Mutating a minibinder against Immunity protein 53

The target is Immunity protein 53 of a polymorphic toxin system from Actinomycetes.

Target sequence: MMDRVIDLDRAAAEIVARAAVWTEVGLGVSPVTWRDGRTAWPYRLENDRALITDPDSLGLRVHGPDGEAELVLVLYRGGWADLDLLIADEIVVEVATVETPDAFGAFLDAVMTRFLGAPSESGTITP

Starting binder: MKELVKEFRKALLEVIKELKKSGQIEALEKYREAYDKLVNASNKEERKKYLAIARELYAEYKNDEDLLEEASSSESIYYDIEYFLNN

Co-folded model of the target and the binder:
């Protein structure tokens, strides 16, 4: 049984707010997937939010411009996210705590910076 | 448990990566579905069920001569999956 820590509809809005920019820079953004908490085994992932009564998690998949790089993110209503990255033949699997929609937006921005291969700007640009 | 689950997700992605490179689309679709179900599993019982399915698919993959040429790096992780399913 999973407590409701983060509002997944508000979290999805953070994805919606960013998706056009991601697409513009060449990323392939798949439709958000939803899982209904009332559906047990075998559950089904849905793209149509209207089919979901009690969202348990949402999912995001993004492909790099060449189709080889891949990002998979699942955010659970309990306030954590699973993040899997396939970049340059390397696979990284992480878990993060994400308890508010604003935190999720910041998390998306950080993950996308890593996914695009751009370092933080904190010291990388030659003067 | 959480660390082992992360290793299983990594194992499935390694196989998916290799199947994409070899162009084995039918096998890729099966492994992709298993991965999607596992990464979206929300409790221990669901993870055990989806890992059991992935194990059966991986065993079929290992026994298929054409697929085995592409799966060499996944063997140790296969044994980790078996350990998890039996404990």

All structures and outcomes here are computed predictions, not measurements.

1. A71I scores about level with the starting design, which remains the incumbent. The position lies in the binder's fourth helix, and neither alanine nor isoleucine makes lasting contact with the target, so the extra hydrophobic bulk has no partner there.

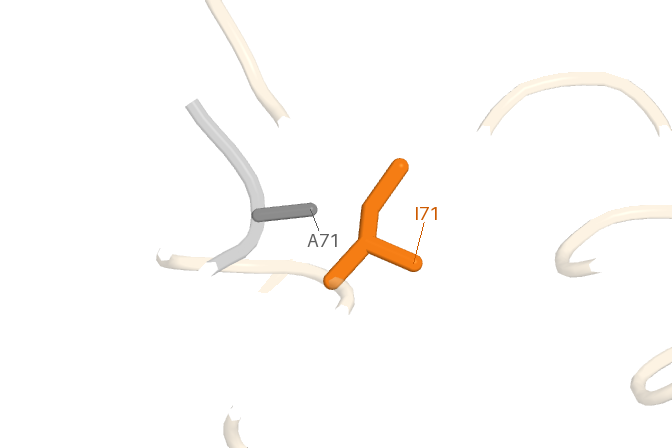
A71I with the old binder overlaid on the new pose, using gray for old side chains, orange for new and blue for target residues, none of which is near enough to appear here. The close-ups each come from a single predicted structure, whose polar contacts are dashed; a bond that most other predictions lack is treated as absent in the text.

2. K10N, in helix 1, scores below the incumbent. The binder's Lys10 rests against target Ile91, whereas the asparagine variant cannot be placed reliably. Lysine has a long hydrocarbon stem beneath its charge, and a short, polar amide is probably a poor substitute beside a hydrophobic side chain.

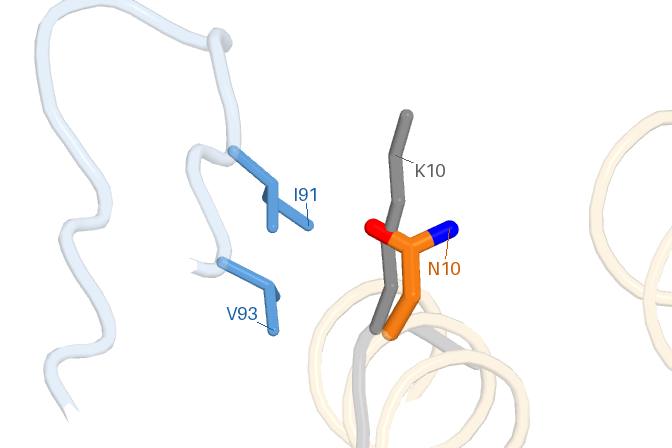
K10N beside target Ile91 and Val93.

3. Together, K6E, R9Q, L13M and Y35L score far below the incumbent. In the original helix 1, Lys6 lies against target Val93, Arg9 forms salt bridges with target Asp82 and Asp84, and Leu13 touches target Asp84 and Ile91. From helix 2, Tyr35 meets target Val72 and hydrogen-bonds to Asp84. The variant has no dependable binding pose. Removing both a positive charge and a hydroxyl from around the aspartates is a plausible cause, though no single mutation can be blamed.

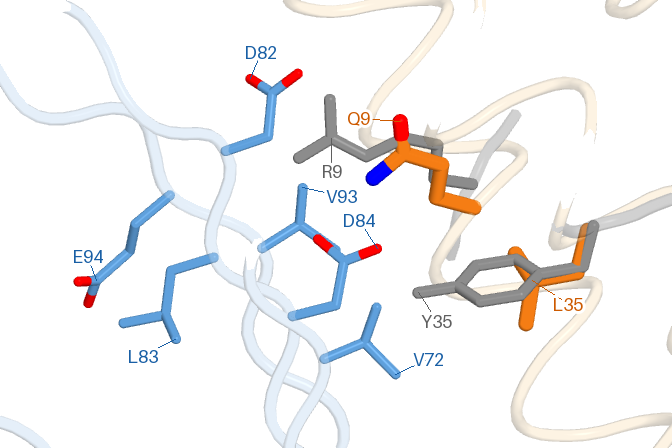
R9Q and Y35L overlaid on the earlier pose, near target Val72, Asp82 and Asp84.

4. R9K makes little difference, and the incumbent stays. Lysine keeps the salt bridge to target Asp84 but gives up arginine's contacts with Asp82. Nearby, binder Lys10 picks up target Val93, while binder Leu13 loses touch with Asp84. This suggests that either cation serves, and that reaching both aspartates is unnecessary.

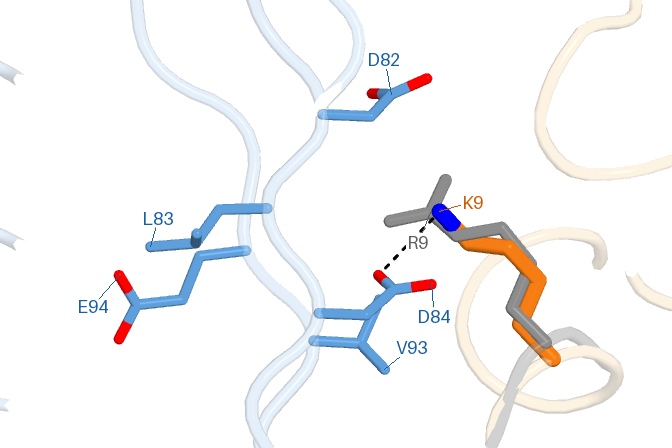
R9K with target Asp82, Asp84 and Val93.

5. The variant carrying R9L, E14F, K17W and K37F scores far below the incumbent. It removes the salt bridges of binder Arg9, along with the one from Lys17, also in helix 1, to target Asp89. It also replaces Glu14, which touches target Ile91, and helix 2's Lys37, which hydrogen-bonds to target Tyr43. No convincing complex emerges. Hydrophobic groups likely suit this acidic stretch poorly, but the four effects cannot be separated.

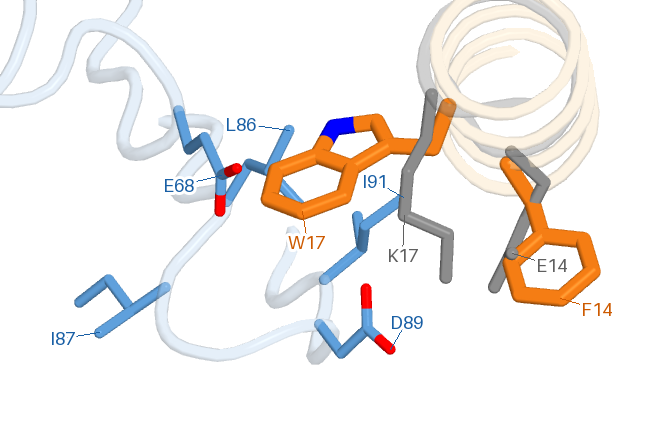
K17W and E14F overlaid on the earlier pose, near target Leu86, Asp89 and Ile91.

6. K2R, I25K, N40Y and Y50N together score above the incumbent, and all four are carried forward. In the binder loop after helix 2, Asn40 lies against target Tyr43 and Leu45. Tyrosine keeps the Leu45 contact and a backbone hydrogen bond to target Arg35, and extends to Thr33, Gly59 and Val74. In helix 3, Asn50 hydrogen-bonds to target Trp41 and Tyr43 in place of the old ring's packing, and binder Glu46 gains contact with Trp41. Arg2 in helix 1 just grazes target Trp80, while position 25 in helix 2 stays out of the interface. Broader coverage by Tyr40 is an attractive explanation, but this variant alone cannot assign credit.

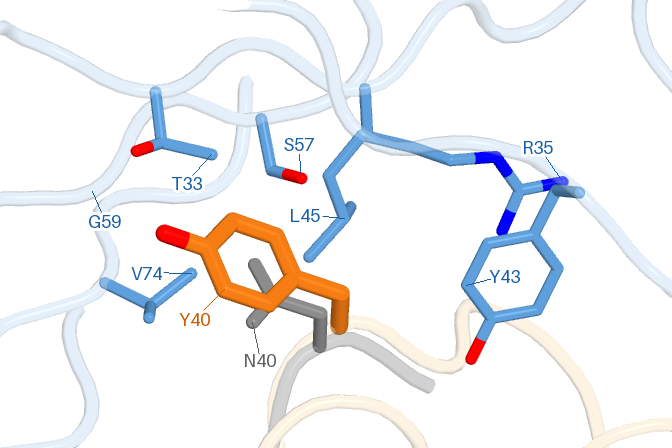
N40Y among target Thr33, Arg35, Tyr43, Leu45, Gly59 and Val74.

7. With E46D, in helix 3, the design scores below the incumbent. Binder Glu46 forms a salt bridge with target Arg35 and lies along Trp41 and Tyr43. Aspartate, one methylene shorter, engages only Trp41 in this model, including a hydrogen bond to its backbone. Binder Lys10, Lys20 and Lys37 also lose contacts. Since the charge is unchanged, side-chain length seems to matter.

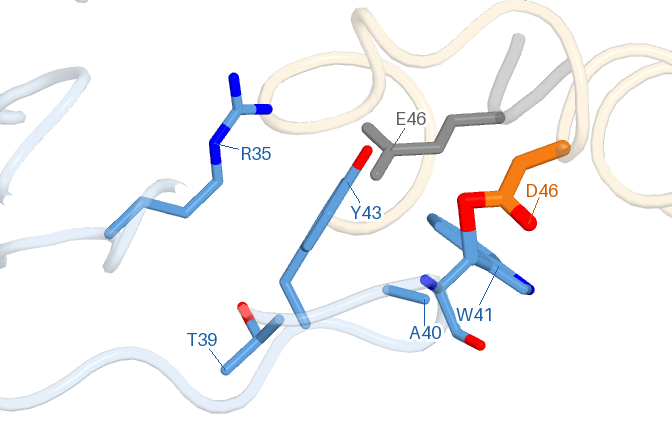
E46D near target Arg35, Trp41 and Tyr43.

8. Y40L scores far below the incumbent. Binder Tyr40 spans target Thr33, Leu45, Gly59 and Val74, and with leucine the binder's placement becomes uncertain. As a lone mutation, this ties the loss to position 40. Hydrophobicity is apparently insufficient without the length or flat face of the tyrosine.

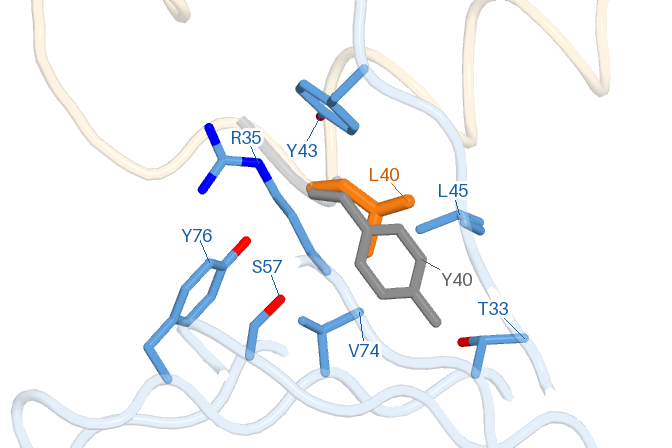
Y40L with target Thr33, Leu45 and Val74.

9. V39L scores above the incumbent and takes its place. Both versions of this binder loop residue touch target Val74, but the backbone hydrogen bond moves from target Tyr76 to Tyr43. Next door, binder Tyr40 gains contact with target Leu58, while binder Lys37 stops leaning on Tyr43. Leucine is longer and branches farther from the backbone than valine, which may let the loop settle more comfortably.

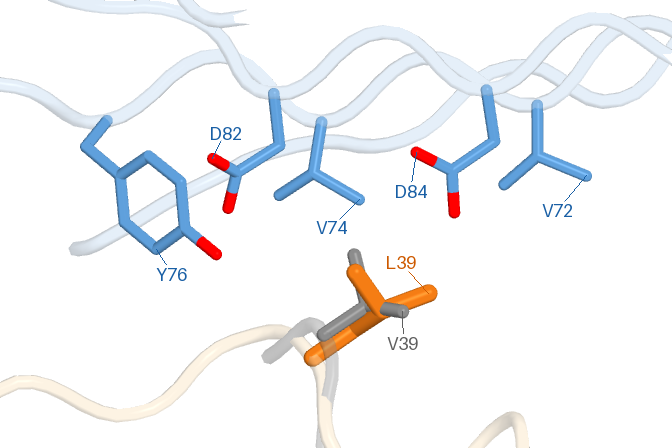
V39L beside target Val72, Val74 and Tyr76.

10. Y40I leaves the design scoring far below the incumbent. Binder Tyr40 now contacts target Thr33, Arg35, Tyr43, Leu45, Leu58, Gly59 and Val74, with backbone hydrogen bonds to Arg35 and Tyr76. Isoleucine retains only Leu45, and binder Lys10 also loses target Ile91. As with leucine, a compact aliphatic group seems unable to fill the space the ring occupies.

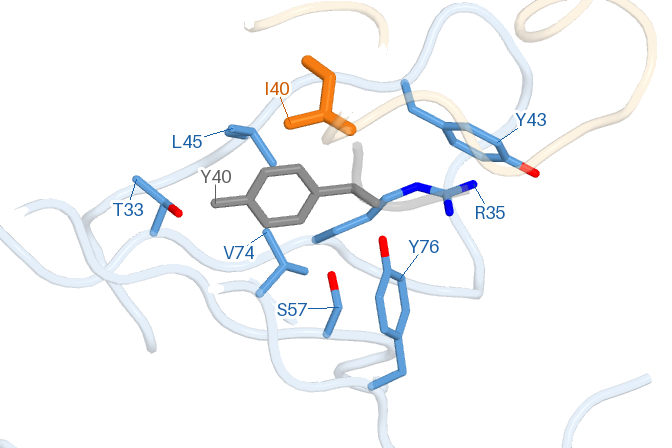
Y40I among target Arg35, Tyr43, Leu45 and Tyr76.

11. Combining K20E, L39V, E46D and N50Y gives a variant that scores far below the incumbent. Binder Lys20, in helix 1, donates a hydrogen bond to the backbone of target Gly67, which a charged glutamate side chain cannot do. The other mutations undo the favorable Leu39, repeat the unfavorable shortening at 46, and remove the amide that bonds to target Trp41 and Tyr43. The costs may add up, but there is no trustworthy pose to inspect.

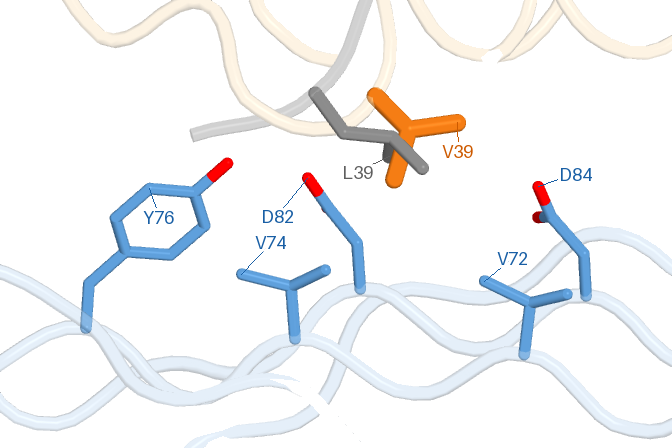
L39V near target Val72, Val74 and Tyr76.

12. R2K, Y40S, N50Y and L57F jointly score far below the incumbent. Binder Lys2 lacks arginine's contact with target Trp80. Ser40 keeps the backbone bond to target Arg35, touches Tyr43 and bonds to Trp41, but no longer reaches Leu45, Leu58 or Val74. Tyr50 trades asparagine's hydrogen bonds for packing against target Trp41, and position 57 in helix 3 stays off the target. Given the other substitutions at 40, the missing ring is a likely contributor, although it is not isolated here.

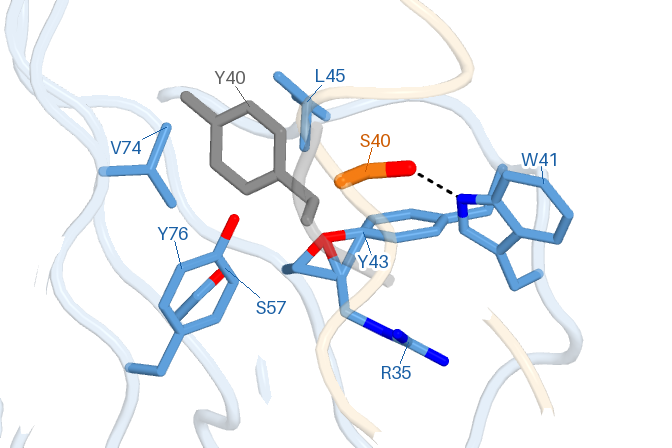
Y40S with target Arg35, Trp41, Tyr43 and Leu45.

13. L67I scores above the incumbent and is kept. Neither side chain at this helix 4 position has a persistent target contact. Elsewhere, binder Arg9 lets go of target Asp82, and binder Lys17 loses its hydrogen bond to the backbone of target Asp89. These contacts do not explain the gain.

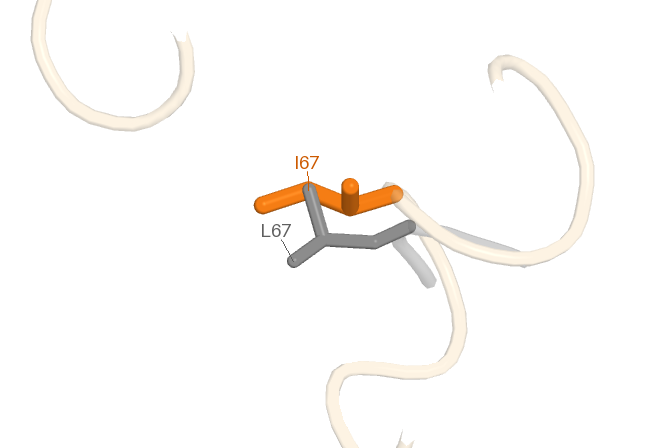
L67I, with no target residue near enough to show.

14. A variant with R2F, E14K, R32Y and N50D scores far below the incumbent. In helix 2, binder Arg32 forms a salt bridge with target Glu70 while sitting near the like-charged Arg61. Tyrosine removes that repulsion, but exchanges the salt bridge for a hydrogen bond and packing. Binder Phe2 misses target Trp80, Asp50 bonds to target Trp41 but not Tyr43, and Lys14 still touches target Ile91. The binder's Tyr35 and Tyr40 lose some packing too, so the damage may be spread across several sites.

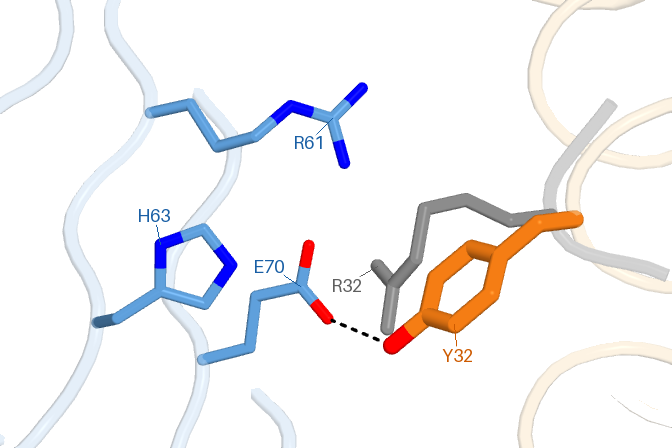
R32Y beside target Arg61, His63 and Glu70.

15. E46D, applied to the current incumbent, scores below it. This time aspartate preserves the salt bridge to target Arg35 and the contacts with Trp41 and Tyr43, and binder Ser42 adds a hydrogen bond to target Asp56. A broken salt bridge therefore cannot be the general explanation for aspartate's cost. Glutamate may reach the same partners with better geometry, though the contacts do not establish that.

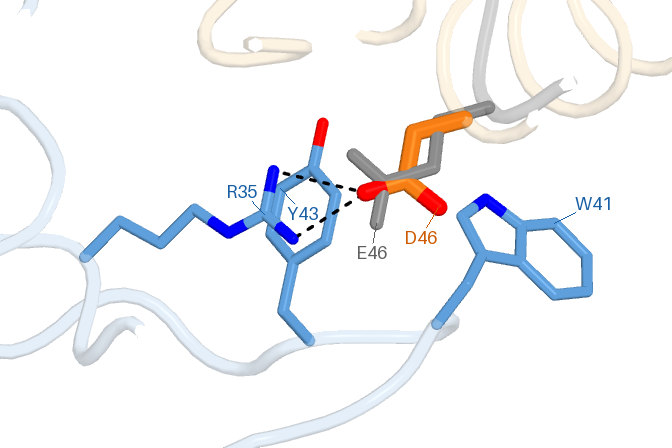
E46D with target Arg35, Trp41 and Tyr43.

16. K21R scores roughly even with the incumbent and is not adopted. Either residue at this helix 1 position forms a salt bridge with target Asp89, so positive charge appears to matter more than its exact shape. Binder Leu39 loses contact with target Val74 at no evident overall cost.

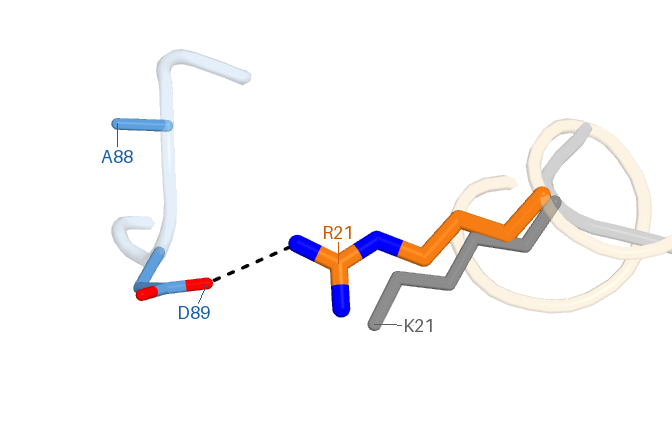
K21R next to target Ala88 and Asp89.

The best design is variant 13, which carries K2R, I25K, V39L, N40Y, Y50N and L67I. It scores far above the start, and its interface is predicted with confidence.

Final binder: MRELVKEFRKALLEVIKELKKSGQKEALEKYREAYDKLLYASNKEERKKNLAIARELYAEYKNDEDILEEASSSESIYYDIEYFLNN

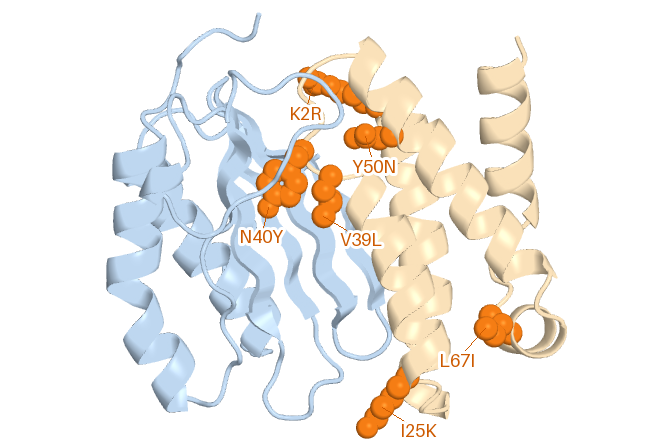
The final complex, with the target in pale blue, the binder in pale orange and side chains that differ from the start as orange spheres.

For this target, the predictions most clearly favor tyrosine at binder position 40, spread across the patch around target Thr33, Leu45, Leu58, Gly59 and Val74. They prefer leucine to valine beside it at 39, and glutamate to aspartate at 46, facing target Arg35, Trp41 and Tyr43. Binder Asn50 bonds to those same aromatics and Arg2 meets target Trp80, although neither is tested alone. Isoleucine is favored at binder position 67 for no visible reason.

Along helix 1, the favored design offers long, positive side chains: position 9 for target Asp84, 17 and 21 for Asp89, and 20 for Glu70. Lysine and arginine score alike at 9 and 21. The binder's Lys6, Lys10 and Leu13 cover the target strand bearing Ile91 and Val93. From helix 2, Arg32, Tyr35 and Asp36 pair with target Glu70, Asp84 and Arg61, respectively. For predicted binding, avoid aliphatic or small residues at 40, shorter side chains at 10 and 46, and combinations that strip positive charges from opposite the target's acidic residues.